# Mutating a minibinder against a glutaredoxin domain-containing protein

The target is a glutaredoxin domain-containing protein from Pentapetalae.

Target sequence: MERISEMVSDNPVVIFSKSSCWVSHSIKSLLYGLGANLTVYDLDLITGGYEIEQALRPLGHSPTVPAVFIGGDFAGGAKEIVTLHVNGSLISKL

Starting minibinder sequence: SEDEAEAILEKMMGEMREMVKLYAKALLKQPGMSKEEVREEMEELSKDWKEYLREQAKKNGIDLKEAEDAFEKAFSEALDEVLAQQ

The structures and binding effects described here, however plausible, are computed predictions rather than measurements.

Step 1. The binder mutation L22Q gives a poorer predicted binder than the starting design. Leucine 22, on the binder's first helix, lies against target A78, K79 and V82, whereas the glutamine keeps only K79. Alanine and valine offer an amide no polar side chain to pair with, so this patch probably prefers a hydrophobic partner. Binder E15 picks up a contact with target V23, but the starting design remains the incumbent.

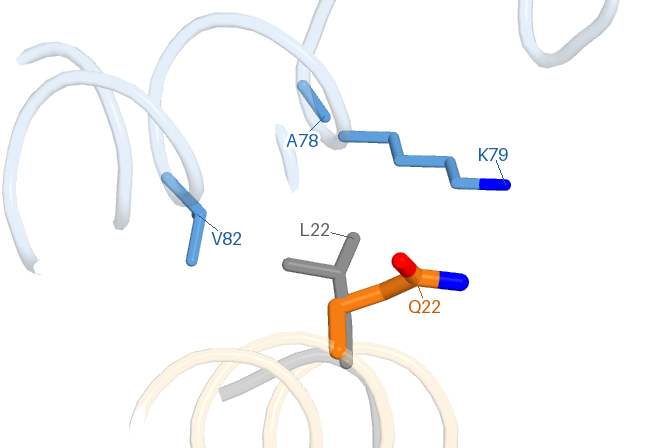
L22Q beside target A78, K79 and V82, with the old side chain in gray, the new one in orange and target residues in blue. Each close-up shows one of several predicted models, with close polar atoms joined by dashes; some don't hold up in repeat predictions, and the text doesn't count them.

Step 2. Y23W, one position along the same helix, is predicted to bind better. The tyrosine rests on target V82 and V86; the tryptophan keeps V82, leaves V86 and reaches L30 and H85. The larger indole seems to help by bridging two target helices, the one carrying L30 and the one carrying V82 and H85. This design becomes the incumbent.

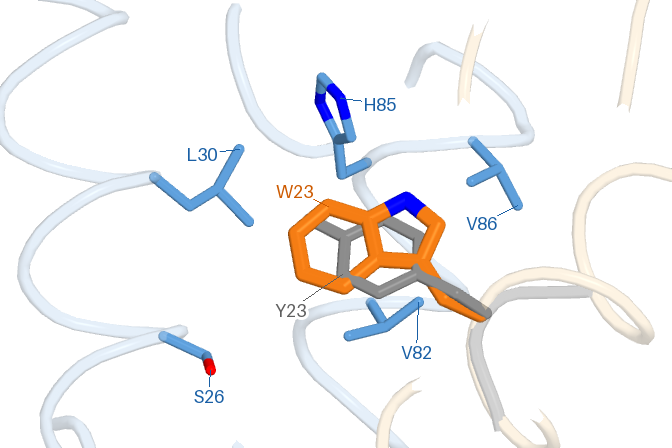
Y23W with target S26, L30, V82, H85 and V86.

Step 3. With M16A+L27Y+Y52F, predicted affinity rises. On helix 1, A16 still touches target W22 and Y27 still touches target V86. On helix 2, F52 keeps the tyrosine's contacts with target W22 and H25 and adds S20 and C21, perhaps because the ring settles closer without its hydroxyl. Around target W22, binder M12 trades packing for a hydrogen bond from its own backbone, M19 comes into contact, and E15 loses its hydrogen bond. Binder W23 also gains a hydrogen bond to target S26. No single mutation can take the credit, and all three are carried forward.

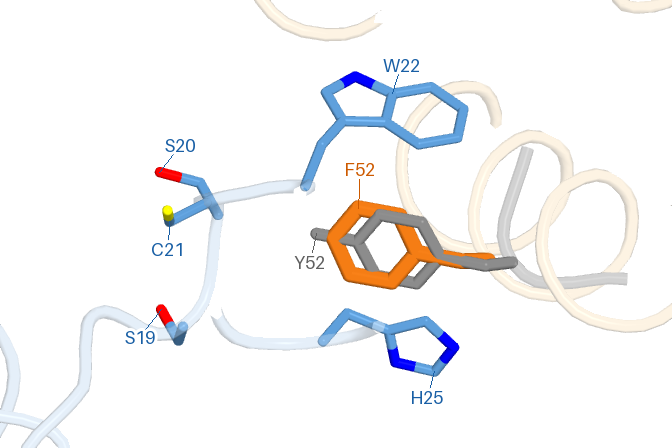
Y52F with target S19, S20, C21, W22 and H25.

Step 4. A16Q+M19A+W49Q ranks far lower than the incumbent. Binder M19 spans target W22, V23 and S26, but alanine reaches only V23. On helix 2, the glutamine replacing W49 touches target W22 instead of S26, while Q16 stays against W22 as the alanine does. Removing two large hydrophobic side chains and placing amides beside the target's indole plausibly weakens the nonpolar center of the interface, although the three effects cannot be separated. None is kept.

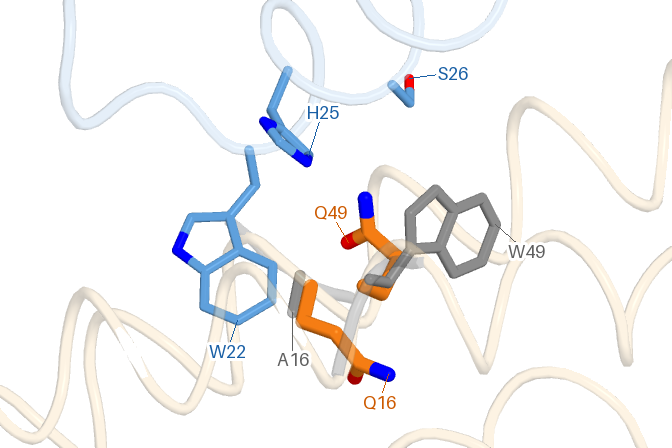
W49Q and A16Q near target W22, H25 and S26.

Step 5. L22M+A26H+F71K is predicted to be very harmful. Binder M22 retains the leucine's partners, target A78, K79 and V82. Binder H26 even adds a hydrogen bond to target T83 and leans on V82, which the alanine only grazes. On helix 3, however, F71 sits against target W22, and the lysine hardly reaches it. Replacing that ring with a charge is a likely cost, though it is not tested alone, and binder D48 also loses its hydrogen bond to target H25. The incumbent stands.

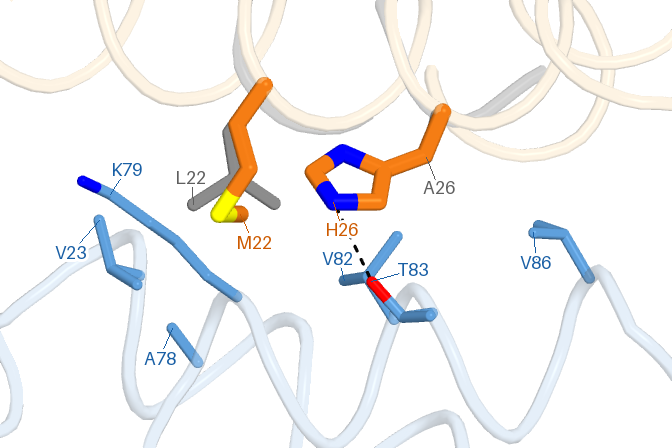
L22M and A26H with target A78, K79, V82, T83 and V86.

Step 6. Predicted affinity falls steeply with E15I+F52Q+Q56L. In the incumbent, E15 touches target W22, F52 covers target S20, C21, W22 and H25, and Q56 meets target S20. The mutant cannot be placed reliably on the target, so there are no new contacts to interpret. All three mutations face the same short stretch of the target, and the loss of the aromatic ring is a reasonable but unproven suspect. The set is dropped.

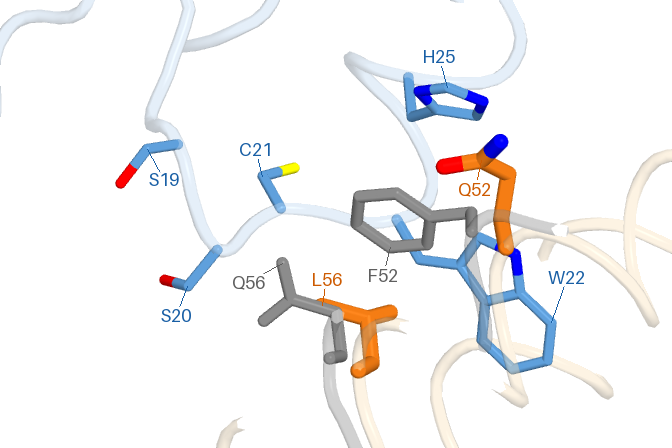
F52Q and Q56L with target S19, S20, C21, W22 and H25.

Step 7. F52M on its own is predicted to bind worse. Methionine still reaches target S20, W22 and H25 but misses C21, and binder D48 loses its hydrogen bond to H25. At target W22, binder M12 goes back from hydrogen bonding to packing, and E15 recovers its bond to the backbone. Hydrophobicity alone appears insufficient at position 52, where a flat, rigid ring probably fits better than a flexible chain. F52 stays.

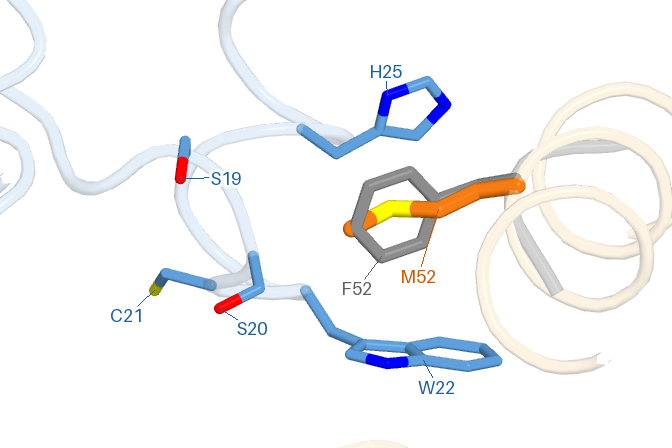
F52M beside target S19, S20, C21, W22 and H25.

Step 8. E15L+L22Y+D48K is a much poorer predicted binder. No trustworthy bound arrangement emerges, so only the old contacts offer clues. Binder D48 hydrogen bonds to target H25 and S29, and lysine is longer, opposite in charge and unable to accept such bonds. Tyrosine may also be too bulky for the leucine's place on target A78, K79 and V82, while L15 removes a polar group beside target W22. Any of these could contribute, and the incumbent is unchanged.

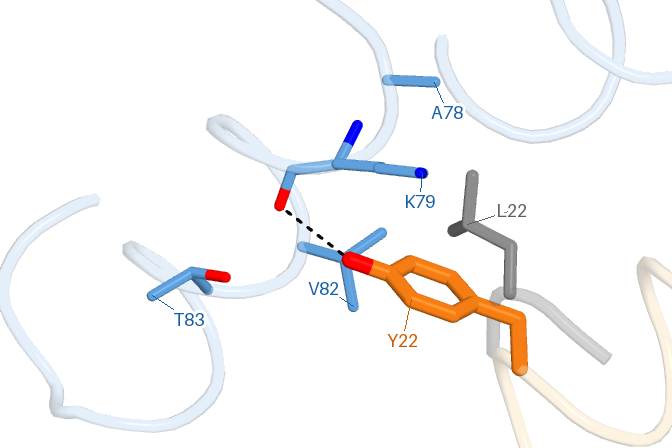
L22Y with target A78, K79, V82 and T83.

Step 9. M12D, on helix 1, ranks higher. The methionine hydrogen bonds to target W22 through its backbone, whereas the aspartate simply lies against that residue. The gains appear nearby: binder M13 now touches target W22, E15 bonds to the W22 backbone, and Q56 bonds to target S20. A shorter, polar side chain may let both binder helices settle more closely around this part of the target. D12 joins the incumbent.

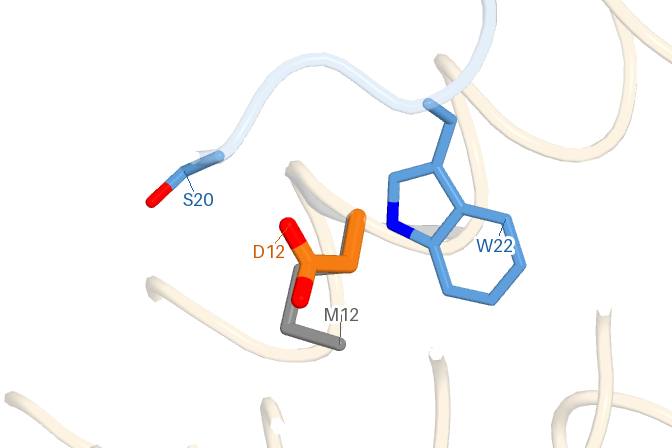
M12D near target S20 and W22.

Step 10. E15Q+M19T+D69K leaves predicted affinity about the same. Binder Q15 preserves the glutamate's packing and hydrogen bond at target W22. Binder T19 gives up the methionine's contacts with target W22 and S26, but stays on V23 and bonds to its backbone, while binder D12 gains a hydrogen bond to W22. These polar gains may offset the lost packing. Position 69, on helix 3, makes no lasting contact with the target in either form. The mutations are not adopted.

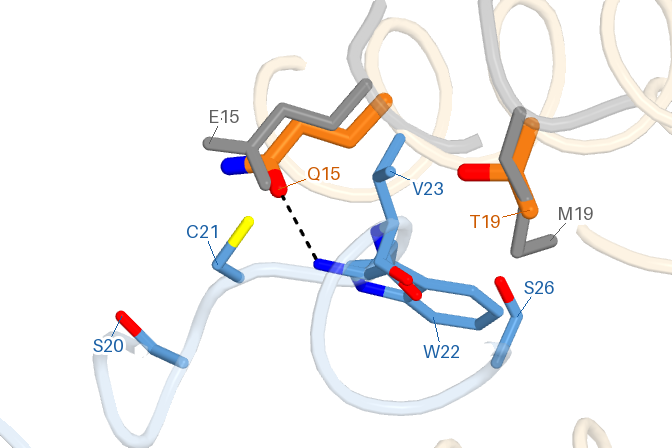
M19T and E15Q with target S20, C21, W22, V23 and S26.

Step 11. W49L is predicted to be harmful. The tryptophan lies against target S26, while the smaller leucine contacts target W22 instead. Next door, binder D48 loses its hydrogen bonds to target H25 and S29. This suggests that the indole both fills space and holds helix 2 where the aspartate can reach its partners. The incumbent keeps W49.

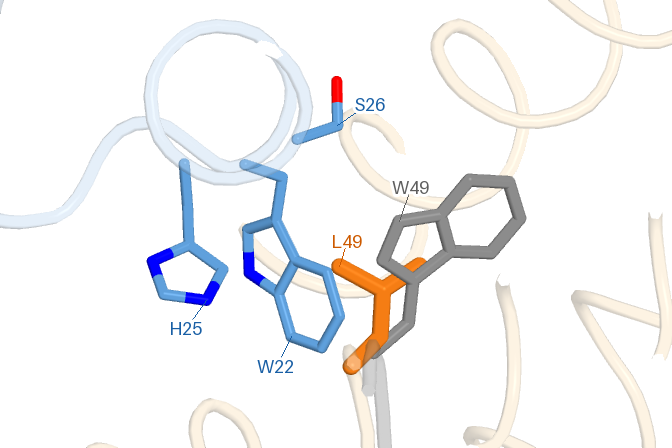
W49L beside target W22, H25 and S26.

Step 12. D3A+E15Q+M19T ranks about level with the incumbent. Neither aspartate nor alanine at binder position 3 steadily engages the target. The other mutations behave as in step 10, with Q15 bonding to the backbone of target W22 and T19 to that of target V23. Binder D12 again gains a hydrogen bond to W22, though K59 loses its bond to target S20. Threonine looks like a workable alternative at position 19 in this company, but nothing is carried forward.

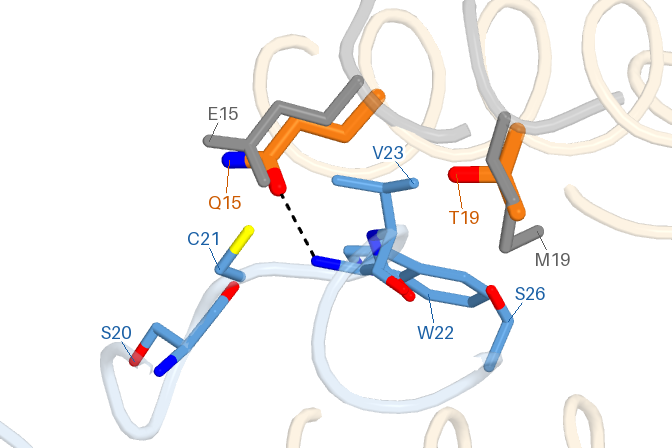
M19T and E15Q near target S20, C21, W22, V23 and S26.

Step 13. A26P+Q30H+L53F is predicted to bind far worse. Binder P26 makes fuller contact with target V82 and V86 than alanine does, but proline lacks the amide hydrogen a helix needs and may distort helix 1. In the following loop, H30 still touches target V86 but loses the glutamine's bond to its backbone and the contact with N87. Binder F53 stays on target W22. Elsewhere, binder M13 leaves W22, E15 loses its bond there, and W23 leaves target H85, consistent with a displaced first helix. The blame cannot be divided, and all three are discarded.

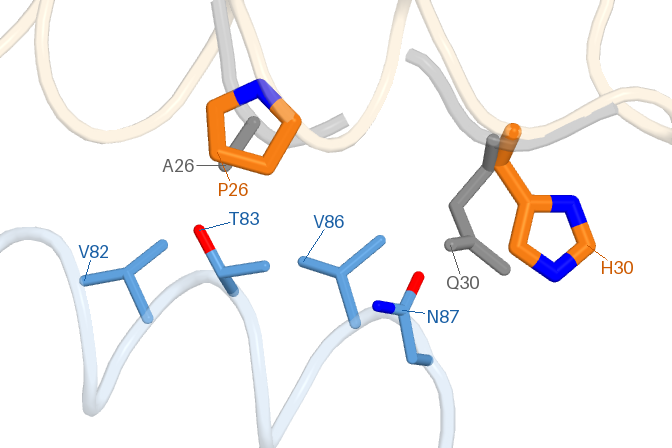
Q30H and A26P with target V82, T83, V86 and N87.

Step 14. E15Q alone is predicted to be harmless, with no clear gain. Glutamine rests against target W22 and hydrogen bonds to its backbone just as glutamate does. The negative charge therefore seems dispensable when the side chain's length and hydrogen bonding are preserved. The incumbent retains E15.

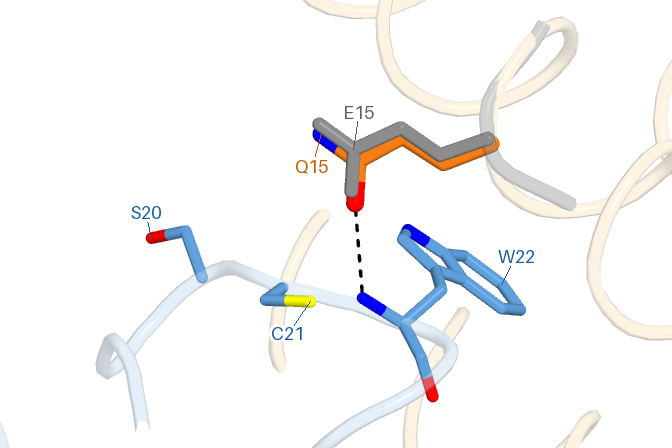
E15Q beside target S20, C21 and W22.

Step 15. With D12N, predicted affinity is essentially unchanged. Asparagine keeps the contact with target W22 and adds a hydrogen bond to it, while binder M13 slips away from that residue. Since a neutral side chain of similar size does as well, the benefit in step 9 probably owes little to charge. D12 remains.

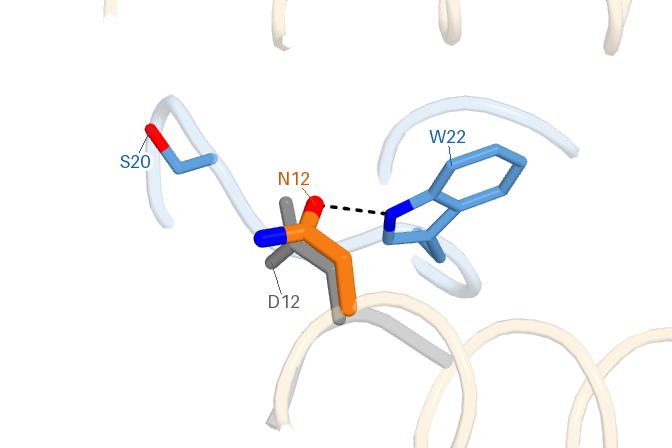
D12N with target S20 and W22.

Step 16. D12W ranks lower than the incumbent. The new tryptophan does touch target W22, but binder M13 loses its contact there, Q56 loses its hydrogen bond to target S20, and Q30 no longer reaches target N87. Taken with methionine, aspartate and asparagine, this suggests that position 12 suits a small polar residue, with larger hydrophobic ones hindering the fit of their neighbors. The mutation is not kept.

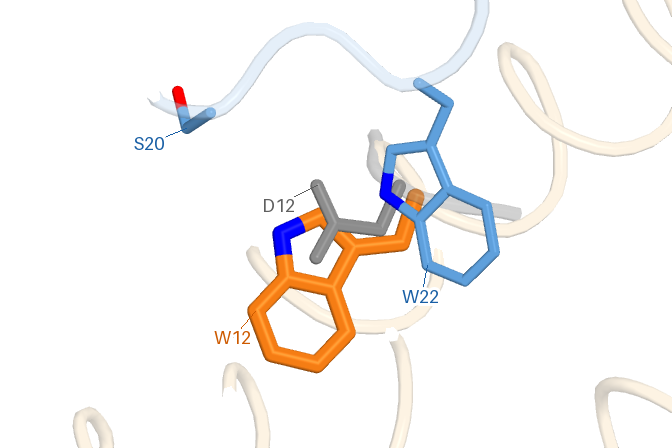
D12W beside target S20 and W22.

Step 17. D48Q+F52Y+L53F gives a far poorer predicted binder. Binder Q48 has no persistent target contact, so the aspartate's hydrogen bonds to target H25 and S29 disappear. Binder Y52 keeps target W22 and H25 but loses S20 and C21, mirroring step 3. Although F53 still touches target W22, binder D12, M13 and A16 all lose it, as though the larger ring crowds the site. L53F also appears in step 13, but never alone, so its part remains uncertain. The incumbent holds.

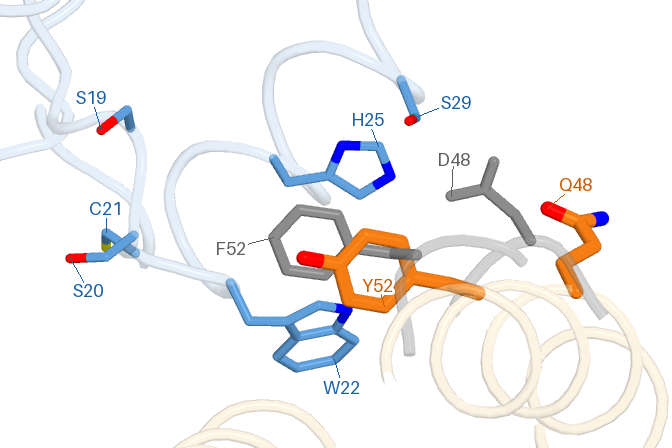
F52Y and D48Q with target S20, C21, W22, H25 and S29.

The best design overall is the incumbent from step 9, which carries M12D+M16A+Y23W+L27Y+Y52F. It is predicted to bind far better than the starting design, and its interface is modelled with confidence.

Final sequence: SEDEAEAILEKDMGEAREMVKLWAKAYLKQPGMSKEEVREEMEELSKDWKEFLREQAKKNGIDLKEAEDAFEKAFSEALDEVLAQQ

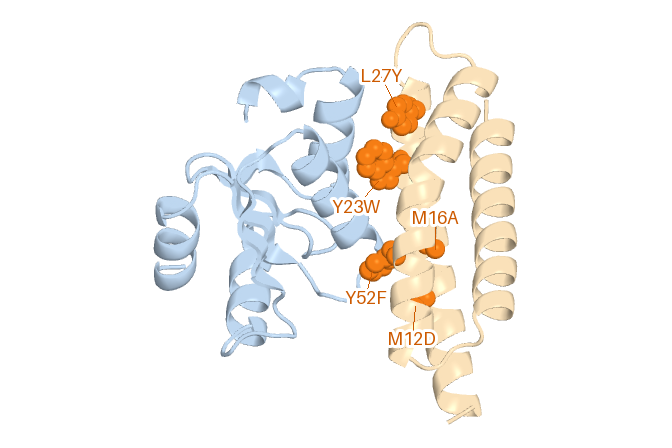
The whole final complex, with the target in pale blue, the binder in pale orange and the side chains that differ from the start as orange spheres.

The predictions favor a binder that surrounds target W22 with a largely nonpolar pocket, built here from M13, A16, M19, F52, L53 and F71. At binder position 52, phenylalanine ranks above methionine and covers more of the target's S20 and C21 loop than tyrosine. The pocket's rim suits polar side chains: a small aspartate or asparagine at 12, and glutamate or glutamine at 15. Threonine is tolerated at 19 alongside Q15. On helix 2, the models favor D48 for hydrogen bonding to target H25 and S29, with tryptophan beside it at 49.

Across the rest of the site, the predictions favor a hydrophobic leucine at binder position 22 against target A78, K79 and V82, and tryptophan at 23 reaching target S26, L30, V82 and H85. Binder Y27 and Q30 complete the edge at target V86. The clearest things to avoid are glutamine at 22, a bulky residue at 12, and aliphatic replacements for the rings at 49 and 52. Proline at 26, lysine at 71, phenylalanine at 53 and replacement of D48 also accompany large predicted losses, though only in combination with other mutations.